Side-chain preferences of a minibinder against an actinomycete pyridoxamine 5'-phosphate oxidase domain protein

The target is a protein from Actinomycetes that contains a pyridoxamine 5'-phosphate oxidase N-terminal domain, and the sequence used here may represent only one domain of it.

Target sequence: MVDARALLLGEVRAGKALQLATLGPDGAPVVCNLWFASSFEPDRLFFISRPSRAHCENLRRDPRVAGAVLAIQLDDPGSTAARGVQFTGNAAELPTTGIDEQIGVYAGRWPATANAIDPGRMERGETHHRVYQIDVTDWVLYDEANFGKDPRQSVPVYGNGAGGPF

The binder is a 75-residue miniprotein with this starting sequence: SADFTPDEAARGFLYARRAAEMYLEGKSADDFEAEFSRDELRLAVRFLRAYGKMSGSFFAEYGEDLRKFLERILS

Predicted starting complex, target first:
Amino acid sequence: MVDARALLLGEVRAGKALQLATLGPDGAPVVCNLWFASSFEPDRLFFISRPSRAHCENLRRDPRVAGAVLAIQLDDPGSTAARGVQFTGNAAELPTTGIDEQIGVYAGRWPATANAIDPGRMERGETHHRVYQIDVTDWVLYDEANFGKDPRQSVPVYGNGAGGPF
Amino acid sequence: SADFTPDEAARGFLYARRAAEMYLEGKSADDFEAEFSRDELRLAVRFLRAYGKMSGSFFAEYGEDLRKFLERILS
């Protein structure tokens, strides 16, 4: 039996960039492309940005976000199976201290970013980048190969309390 | 701005995006020389000069650093 959560985790781990939708000042959606990293249990996505970016201003005003991760390569003309992950969540800028674990997740995935998010450099104003955390609230896996006629699968989220519904 | 044909813009974007991925992963200059021809790198640099600071793009945070790195390889 195919485990939809295991498939989704595989797609997110293989994914490199996500598209993030944030809510603009008049409620209009704004979309940007972000290189991301993930950790699970609890289910979180991370990106780094300068706080002056539009998506950072938007999520500061309203933390509700949505997005997509595409792990498949679309230049394979023999592939007929579409796969992708959609999510919703709440995004926040992390503080500059007390976040060594989160820095490790992101800089471990993207080593060239280590100086941009070094805690000492952020505290001294030597870098303008900050780390952002998305607490995932909904997962959807789209997977035609494994699920045929019902390719859109809702997948459980592991939040602050694993198995604790709201 | 640089005038791109549609083909140049599409290829420039793809080369620049792949280069950005490799750069963020910490790949070496030797890895870039194995992955790209010099003409591909020149097109990526040209693309980054024109579009590398565009808000919301794959390049908004690192495009200047990437361009400088690629120019060093080409020098």
């Amino acid at each position: 039996m195919v485990d939809a959560r295991a498939l989704l985790l595989g797609e997110v781990r293989a994914g490199k960039a996500l598209q993030l939708a944030t809510l603009g000042p008049d409620g209009a959606p704004v979309v940007c492309n972000l290189w991301f990293a993930s950790s699970f249990e609890p289910d979180r996505l991370f990106f780094i940005s300068r706080p002056s970016r539009a998506h950072c201003e938007n999520l500061r005003r309203d933390p509700r976000v949505a997005g997509a991760v595409l792990a498949i390569q679309l230049d394979d003309p023999g592939s007929t199976a579409a796969r992708g992950v959609q999510f919703t969540g709440n995004a926040a800028e992390l503080p500059t201290t007390g976040i060594d674990e989160q820095i490790g997740v992101y800089a471990g995935r993207w080593p060239a970013t280590a100086n941009a998010i070094d805690p000492g450099r952020m505290e001294r104003g030597e870098t303008h980048h900050r780390v952002y955390q998305i607490d995932v609230t909904d997962w959807v896996l789209y997977d035609e190969a494994n699920f045929g006629k019902d390719p859109r699968q809702s997948v459980p989220v592991y939040g602050n309390g694993a198995g604790g519904p709201f | 701005s640089a005038d791109f044909t549609p083909d140049e813009a599409a290829r420039g974007f793809l080369y620049a995006r792949r280069a950005a991925e490799m750069y963020l992963e910490g790949k070496s200059a030797d890895d870039f020389e194995a992955e790209f021809s010099r003409d591909e790198l020149r097109l990526a640099v040209r693309f980054l000069r024109a579009y590398g600071k565009m808000s919301g793009s794959f390049f908004a945070e690192y495009g200047e650093d990437l361009r400088k790195f690629l120019e060093r390889i080409l020098s």

The site on the target includes Asn33, Trp35, Ile48 and Ser49 on strands, Arg109, Ala112, Thr113 and Ala116 in helices, and Lys16, Arg50, Arg53, Trp110 and His129 in loops. The starting binder meets it with its first helix, between Arg17 and Glu25, and with a loop running through Gly56 to Tyr62. All structures here are predicted, and every statement about binding is computed from their interfaces rather than measured. Each step is compared with the parent sequence, meaning the best design up to that point.

The first step, F58L, is predicted to weaken binding greatly. In the parent, the binder's loop residue Phe58 lies against Ala17, Asn33 and Trp35 of the target, and its backbone hydrogen bonds to Trp35. The variant adopts a different pose, in which Leu58 only grazes the target's Ala114, Asn115 and Asp118. Leucine is hydrophobic too, so that property alone appears insufficient to keep the loop in place.

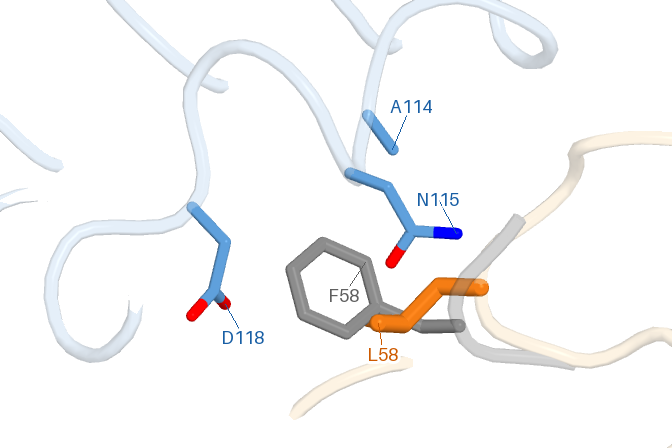
F58L near target Ala114, Asn115 and Asp118, with the parent overlaid on the variant's pose, the old side chain in gray, the new one in orange and target residues in blue. Each close-up shows one of several predicted models, with close polar atoms joined by dashes; some don't hold up in repeat predictions, and the text doesn't count them.

E21Q, in the binder's first helix, is predicted to be strongly deleterious. Glu21 packs against the target's Lys16, Trp35 and Trp110 and forms a salt bridge with Lys16, whereas the glutamine variant cannot be placed on the target with confidence. Glutamine has nearly the same shape but no charge, which suggests that the pairing with Lys16 helps to position the helix.

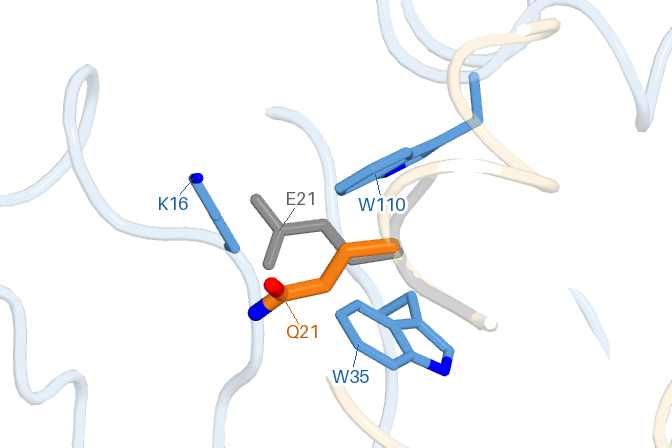
E21Q overlaid on the parent's pose, with target Lys16, Trp35 and Trp110.

One turn along the helix, L24V is predicted to weaken binding severely. Leu24 rests on the target's Trp35 and Trp110, and a main-chain hydrogen bond links it to Ala112. With valine, no reliable pose emerges. The shorter side chain, branched next to the backbone, may fit the tryptophans poorly, and it is also less favorable in a helix.

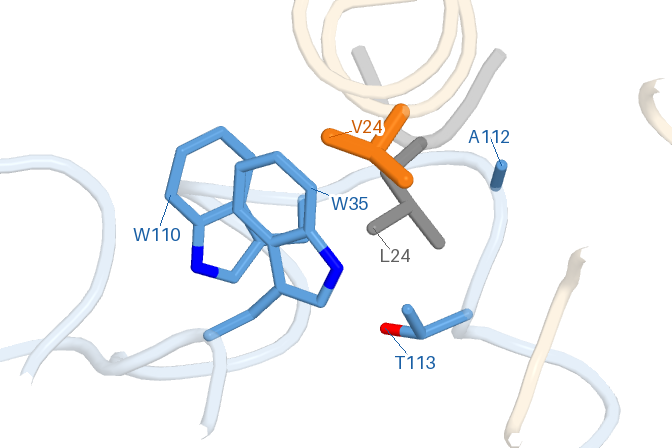
L24V with target Trp35, Trp110, Ala112 and Thr113.

The next mutation, E21W, is predicted to be deleterious. Trp21 packs against the same target residues as the glutamate, Lys16, Trp35 and Trp110, but cannot form the salt bridge. Elsewhere, the binder's Tyr23 gains contact with Ala112 and its Tyr62 with Trp35, while its Arg18 is no longer near the like charge of Lys16 and its Glu25 loses a salt bridge to Arg109. The large ring may recover through packing some of what glutamine loses, but both results point to a preference for negative charge.

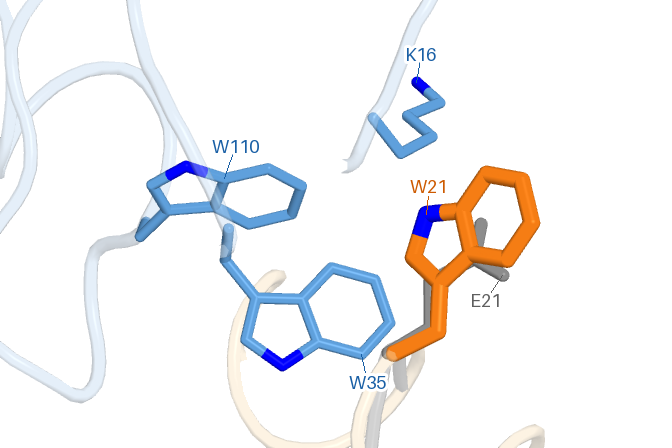
E21W with target Lys16, Trp35 and Trp110.

A20Q, also in the first helix, is predicted to strengthen binding. Both Ala20 and Gln20 pack against the target's Trp35, and the only change seen elsewhere is the loss of the salt bridge from the binder's Glu25 to Arg109. The contacts therefore do not explain the gain, although the longer, uncharged side chain may cover more of the indole ring. This variant becomes the parent sequence.

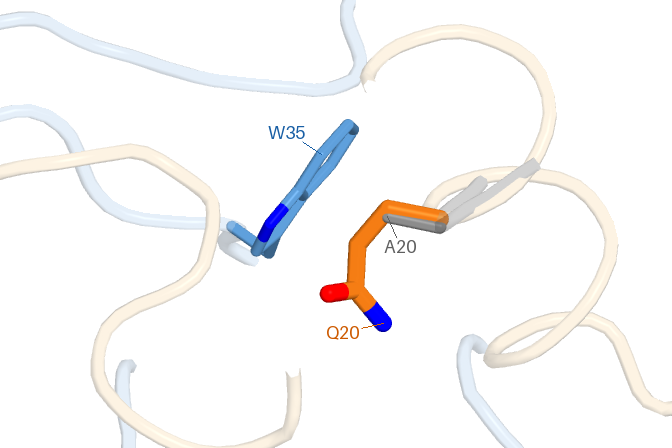
A20Q with target Trp35.

In the binder's loop, G56D is predicted to be highly deleterious. Gly56 hydrogen bonds through its backbone to the target's Asn33, including a main-chain pairing. With aspartate the pose shifts, and the residue merely brushes Ala112. The helix is affected too, as Arg17 leaves the target's Trp35, Glu21 leaves Trp110, and Leu24 loses its hydrogen bond to Ala112. Glycine probably allows a close approach or a backbone conformation that aspartate cannot match.

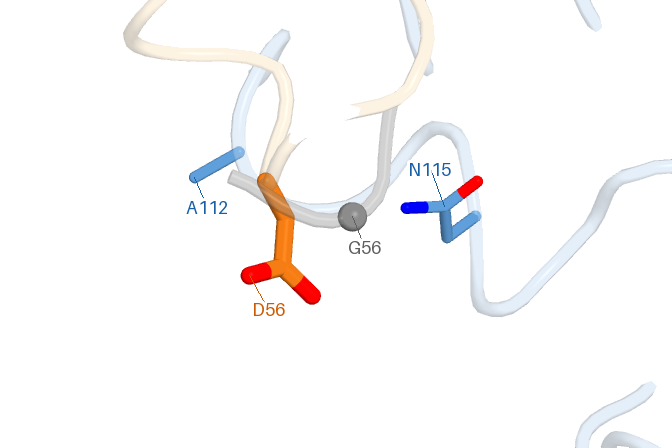
G56D near target Ala112 and Asn115, with the parent overlaid on the variant's pose.

M54E, in the same loop, is predicted to be beneficial. Neither Met54 nor Glu54 makes a persistent contact with the target, so the interface offers no direct explanation. An effect on the loop's conformation, or a longer-range attraction to the site's basic residues, is possible but untested. Glu54 joins Gln20 in the parent sequence.

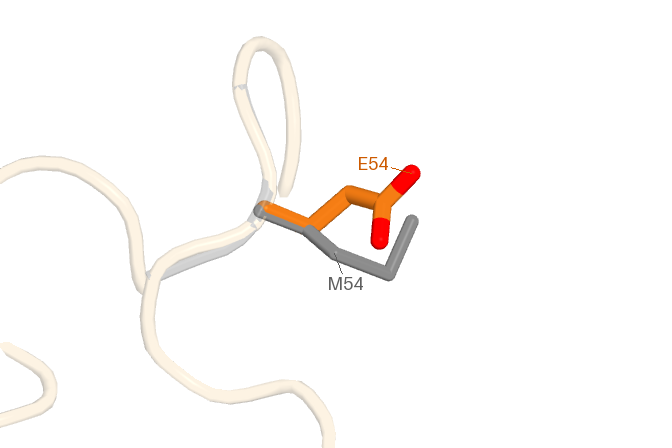
M54E, with no target residue close enough to be drawn.

Removing a hydroxyl group with Y62F is predicted to strengthen binding. The binder's loop residue Tyr62 packs against the target's Ile48 and Thr113, and Phe62 keeps these contacts while also reaching Ala116 and His129. The tyrosine has no hydrogen bond to the target to give up, and the plain ring can presumably settle more fully into this largely nonpolar patch. The mutation is carried forward, making the parent sequence A20Q/M54E/Y62F.

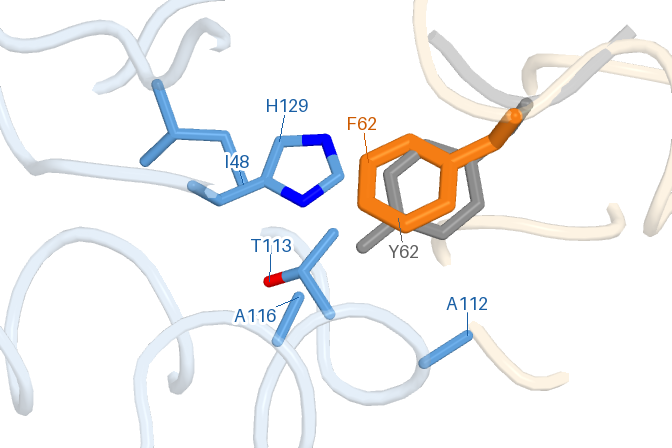
Y62F with target Ile48, Ala112, Thr113, Ala116 and His129.

At the same position, F62N is predicted to weaken binding sharply. Where Phe62 touches the target's Ile48, Thr113, Ala116 and His129, Asn62 holds no lasting contact. The pose shifts, and the binder's Glu21 comes away from Trp110. Taken with the tyrosine result, this suggests that the patch favors a large nonpolar group, which helps to anchor the whole binder.

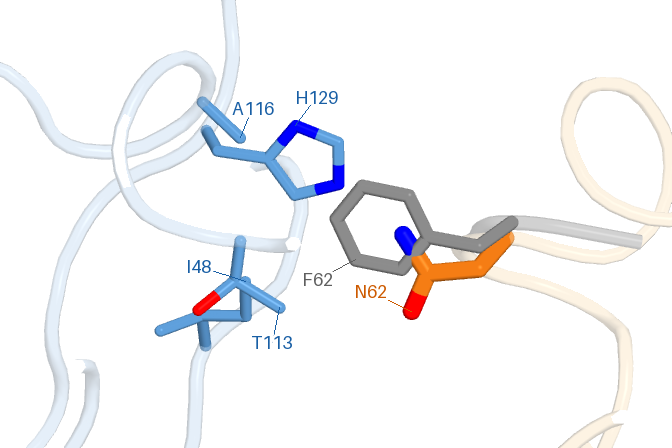
F62N with target Ile48, Thr113, Ala116 and His129.

The neighboring mutation E61L is predicted to be deleterious. In the parent, Glu61 forms salt bridges with the target's Arg50 and Arg53, hydrogen bonds to His129 and the backbone of Arg50, and packs against Ser49 and His129. Leu61 makes none of these interactions and lies against Trp35 and Ile48 instead, while the binder's Phe62 loses contact with Ile48. The new hydrophobic packing seems a poor exchange for a carboxylate in a basic, polar corner of the site.

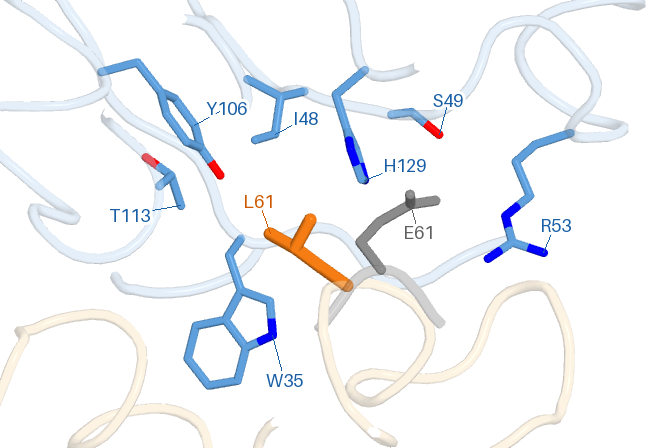
E61L with target Trp35, Ile48, Ser49, Arg53, Tyr106, Thr113 and His129.

Shortening the binder's Phe58 with F58A is predicted to weaken binding. Ala58 retains the backbone hydrogen bond to the target's Trp35 and still packs against that residue, but it no longer touches Ala17 or Asn33. The backbone interaction thus survives without the ring, and the cost probably comes from reduced side-chain packing.

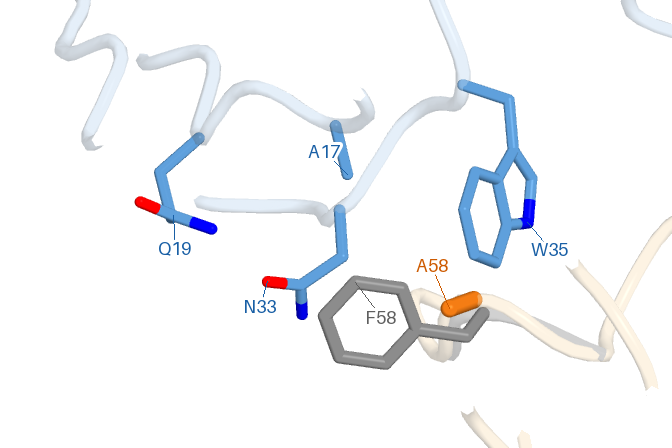
F58A with target Ala17, Gln19, Asn33 and Trp35.

F58V is predicted to be neutral. Val58 keeps the backbone hydrogen bond and packs against the target's Asn33 and Trp35, giving up only the contact with Ala17. An aromatic ring thus appears dispensable here. Valine favors an extended backbone, which might suit a segment lying against a target strand and explain why it fares better than leucine, although leucine was tested on an earlier parent. The parent sequence keeps Phe58.

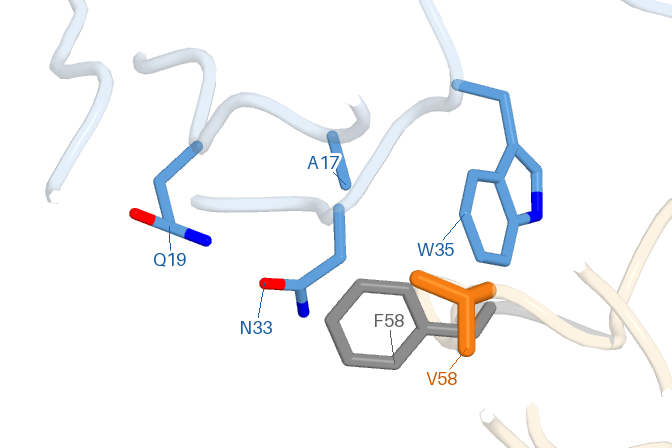
F58V with target Ala17, Gln19, Asn33 and Trp35.

Back in the first helix, Q20R is predicted to weaken binding substantially. Gln20 packs against the target's Trp35, but Arg20 finds no stable partner and the pose shifts. The binder's Glu21 loses contact with Trp110, and its Gly56 loses the hydrogen bonds to Asn33. Since both alanine and glutamine are accommodated, the difficulty may be arginine's greater length or its positive charge at a site that is already basic.

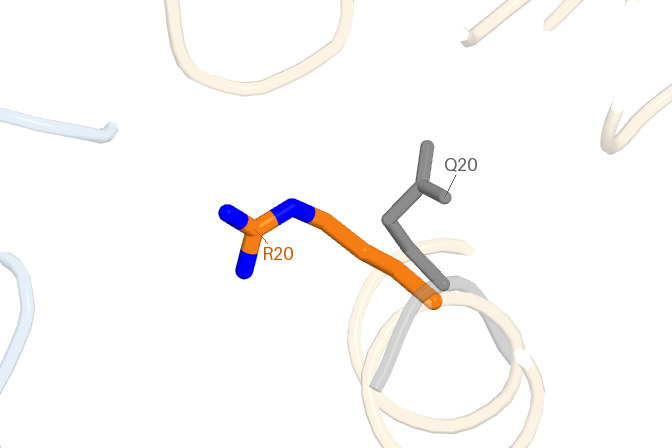
Q20R, with the parent overlaid on the variant's pose and no target residue close enough to be drawn.

The loop mutation F58N is predicted to be strongly deleterious. Asn58 makes only glancing contact with the target's Asn33, Leu34, Trp35 and Ile48, and the backbone hydrogen bond that Phe58 makes to Trp35 is gone. The binder's Arg17 also loses its packing on Trp35. Across the variants, position 58 appears to need a nonpolar side chain of suitable shape, and the largest losses coincide with loss of that backbone bond.

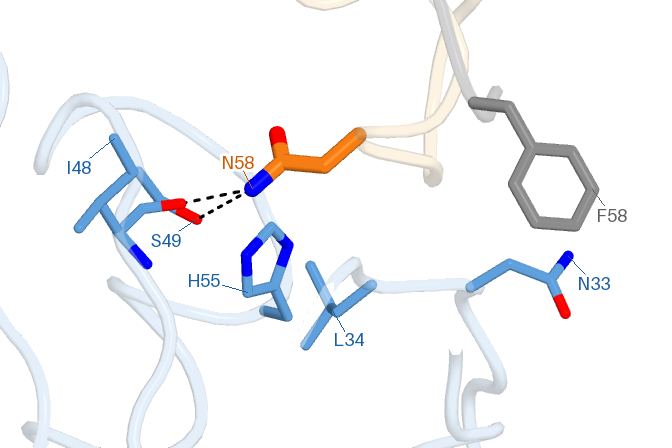
F58N near target Asn33, Leu34, Ile48, Ser49 and His55, with the parent overlaid on the variant's pose.

Enlarging the binder's Leu24 with L24F is predicted to cause a large loss of binding strength. Phe24 preserves the packing on the target's Trp35 and Trp110 and the main-chain hydrogen bond to Ala112, and it adds contact with Thr113. These contacts do not account for the result. The rigid ring may be too bulky to sit comfortably against the tryptophans, even though it touches more of the target.

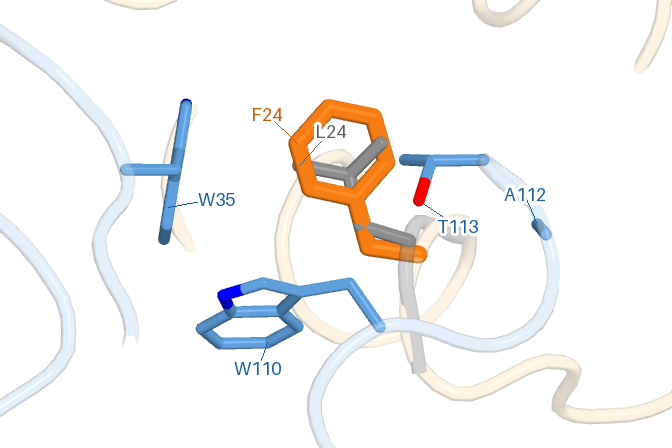
L24F with target Trp35, Trp110, Ala112 and Thr113.

K53T, in the binder's loop, is predicted to be neutral. Neither Lys53 nor Thr53 engages the target consistently, in keeping with a position outside the interface. Removing this positive charge brings no clear gain, which cautions against attributing the benefit of M54E simply to net charge. The parent sequence is unchanged.

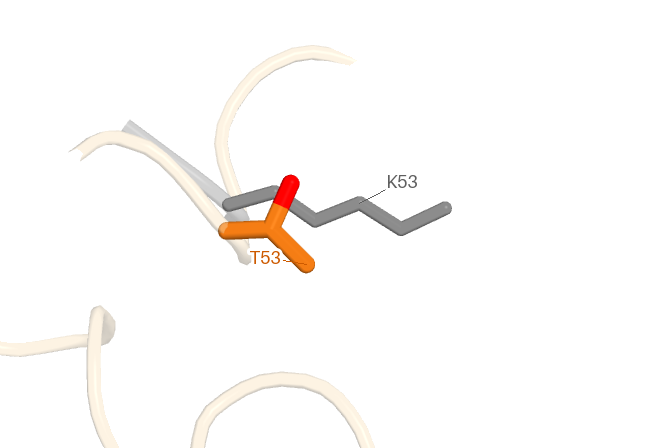
K53T, with no target residue close enough to be drawn.

L24I is predicted to weaken binding. Like leucine, Ile24 packs against the target's Trp35 and Trp110 and hydrogen bonds through its backbone to Ala112, and it also touches Thr113. Again the contacts leave the loss unexplained. Isoleucine matches leucine in size but branches next to the backbone, as valine does, so the results at this position together suggest that both size and shape matter.

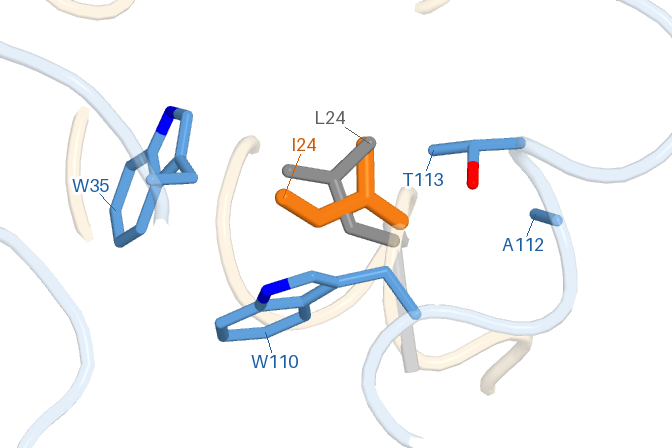
L24I with target Trp35, Trp110, Ala112 and Thr113.

In the loop, E61Y is predicted to be deleterious. Tyr61 hydrogen bonds to the target's Ser49 and Arg53 and packs against Ser49, Arg50, Arg53 and His129, but it cannot reproduce the salt bridges of Glu61. The binder's Ala60 also loses a backbone hydrogen bond to Arg53, and its Phe62 loses contact with His129. As with leucine, the likely lesson is that uncharged contacts do not replace a carboxylate beside these arginines.

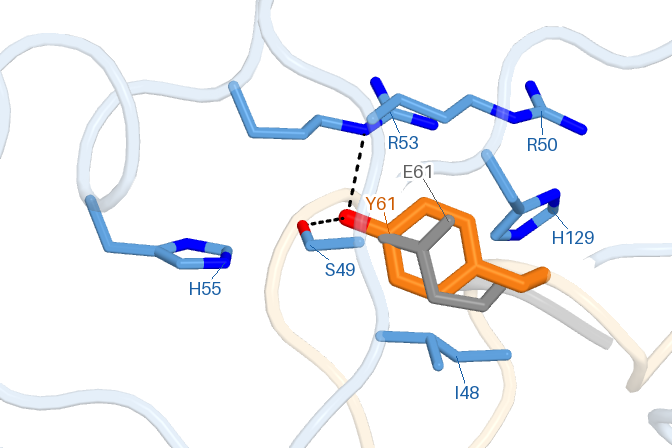
E61Y with target Ile48, Ser49, Arg50, Arg53, His55 and His129.

The best design overall is A20Q/M54E/Y62F, which is predicted to bind far more strongly than the starting sequence and has a confidently modelled interface. In that model the binder's Glu25 again forms its salt bridge with the target's Arg109, and its Tyr23 packs against Ala112.

Final sequence: SADFTPDEAARGFLYARRAQEMYLEGKSADDFEAEFSRDELRLAVRFLRAYGKESGSFFAEFGEDLRKFLERILS

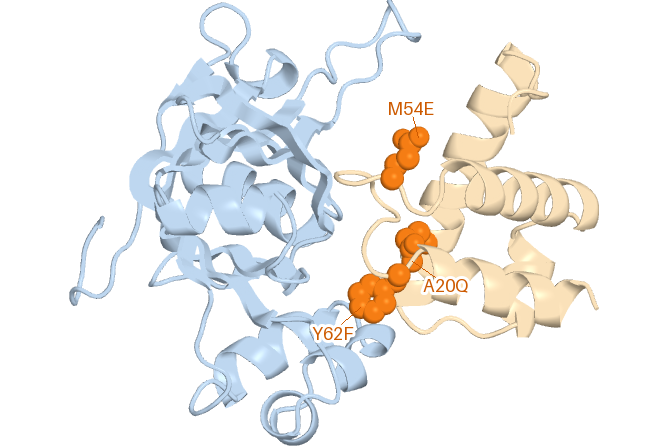
The final complex, with the target in pale blue, the binder in pale orange and the side chains that differ from the start as orange spheres.

The predictions favor a binder that surrounds the target's Trp35 with a helix and a loop, and that meets the flanking basic residues with carboxylates. On the helix, they favor glutamine at position 20 against Trp35, glutamate at 21 to pair with Lys16, and leucine at 24 against Trp35 and Trp110. In the loop, they favor glycine at 56 beside the target's Asn33, phenylalanine or valine at 58 with its backbone bonded to Trp35, glutamate at 61 for Arg50, Arg53 and His129, and phenylalanine at 62 for the patch around Ile48, Thr113 and Ala116. Glutamate is also preferred to methionine at 54, for reasons the contacts do not reveal. The changes to avoid, by the same predictions, are removing the charge at 21 or 61, placing arginine at 20 or aspartate at 56, using a small polar residue at 58 or 62, and assuming that one hydrophobic side chain can stand in for another at 24 or 58.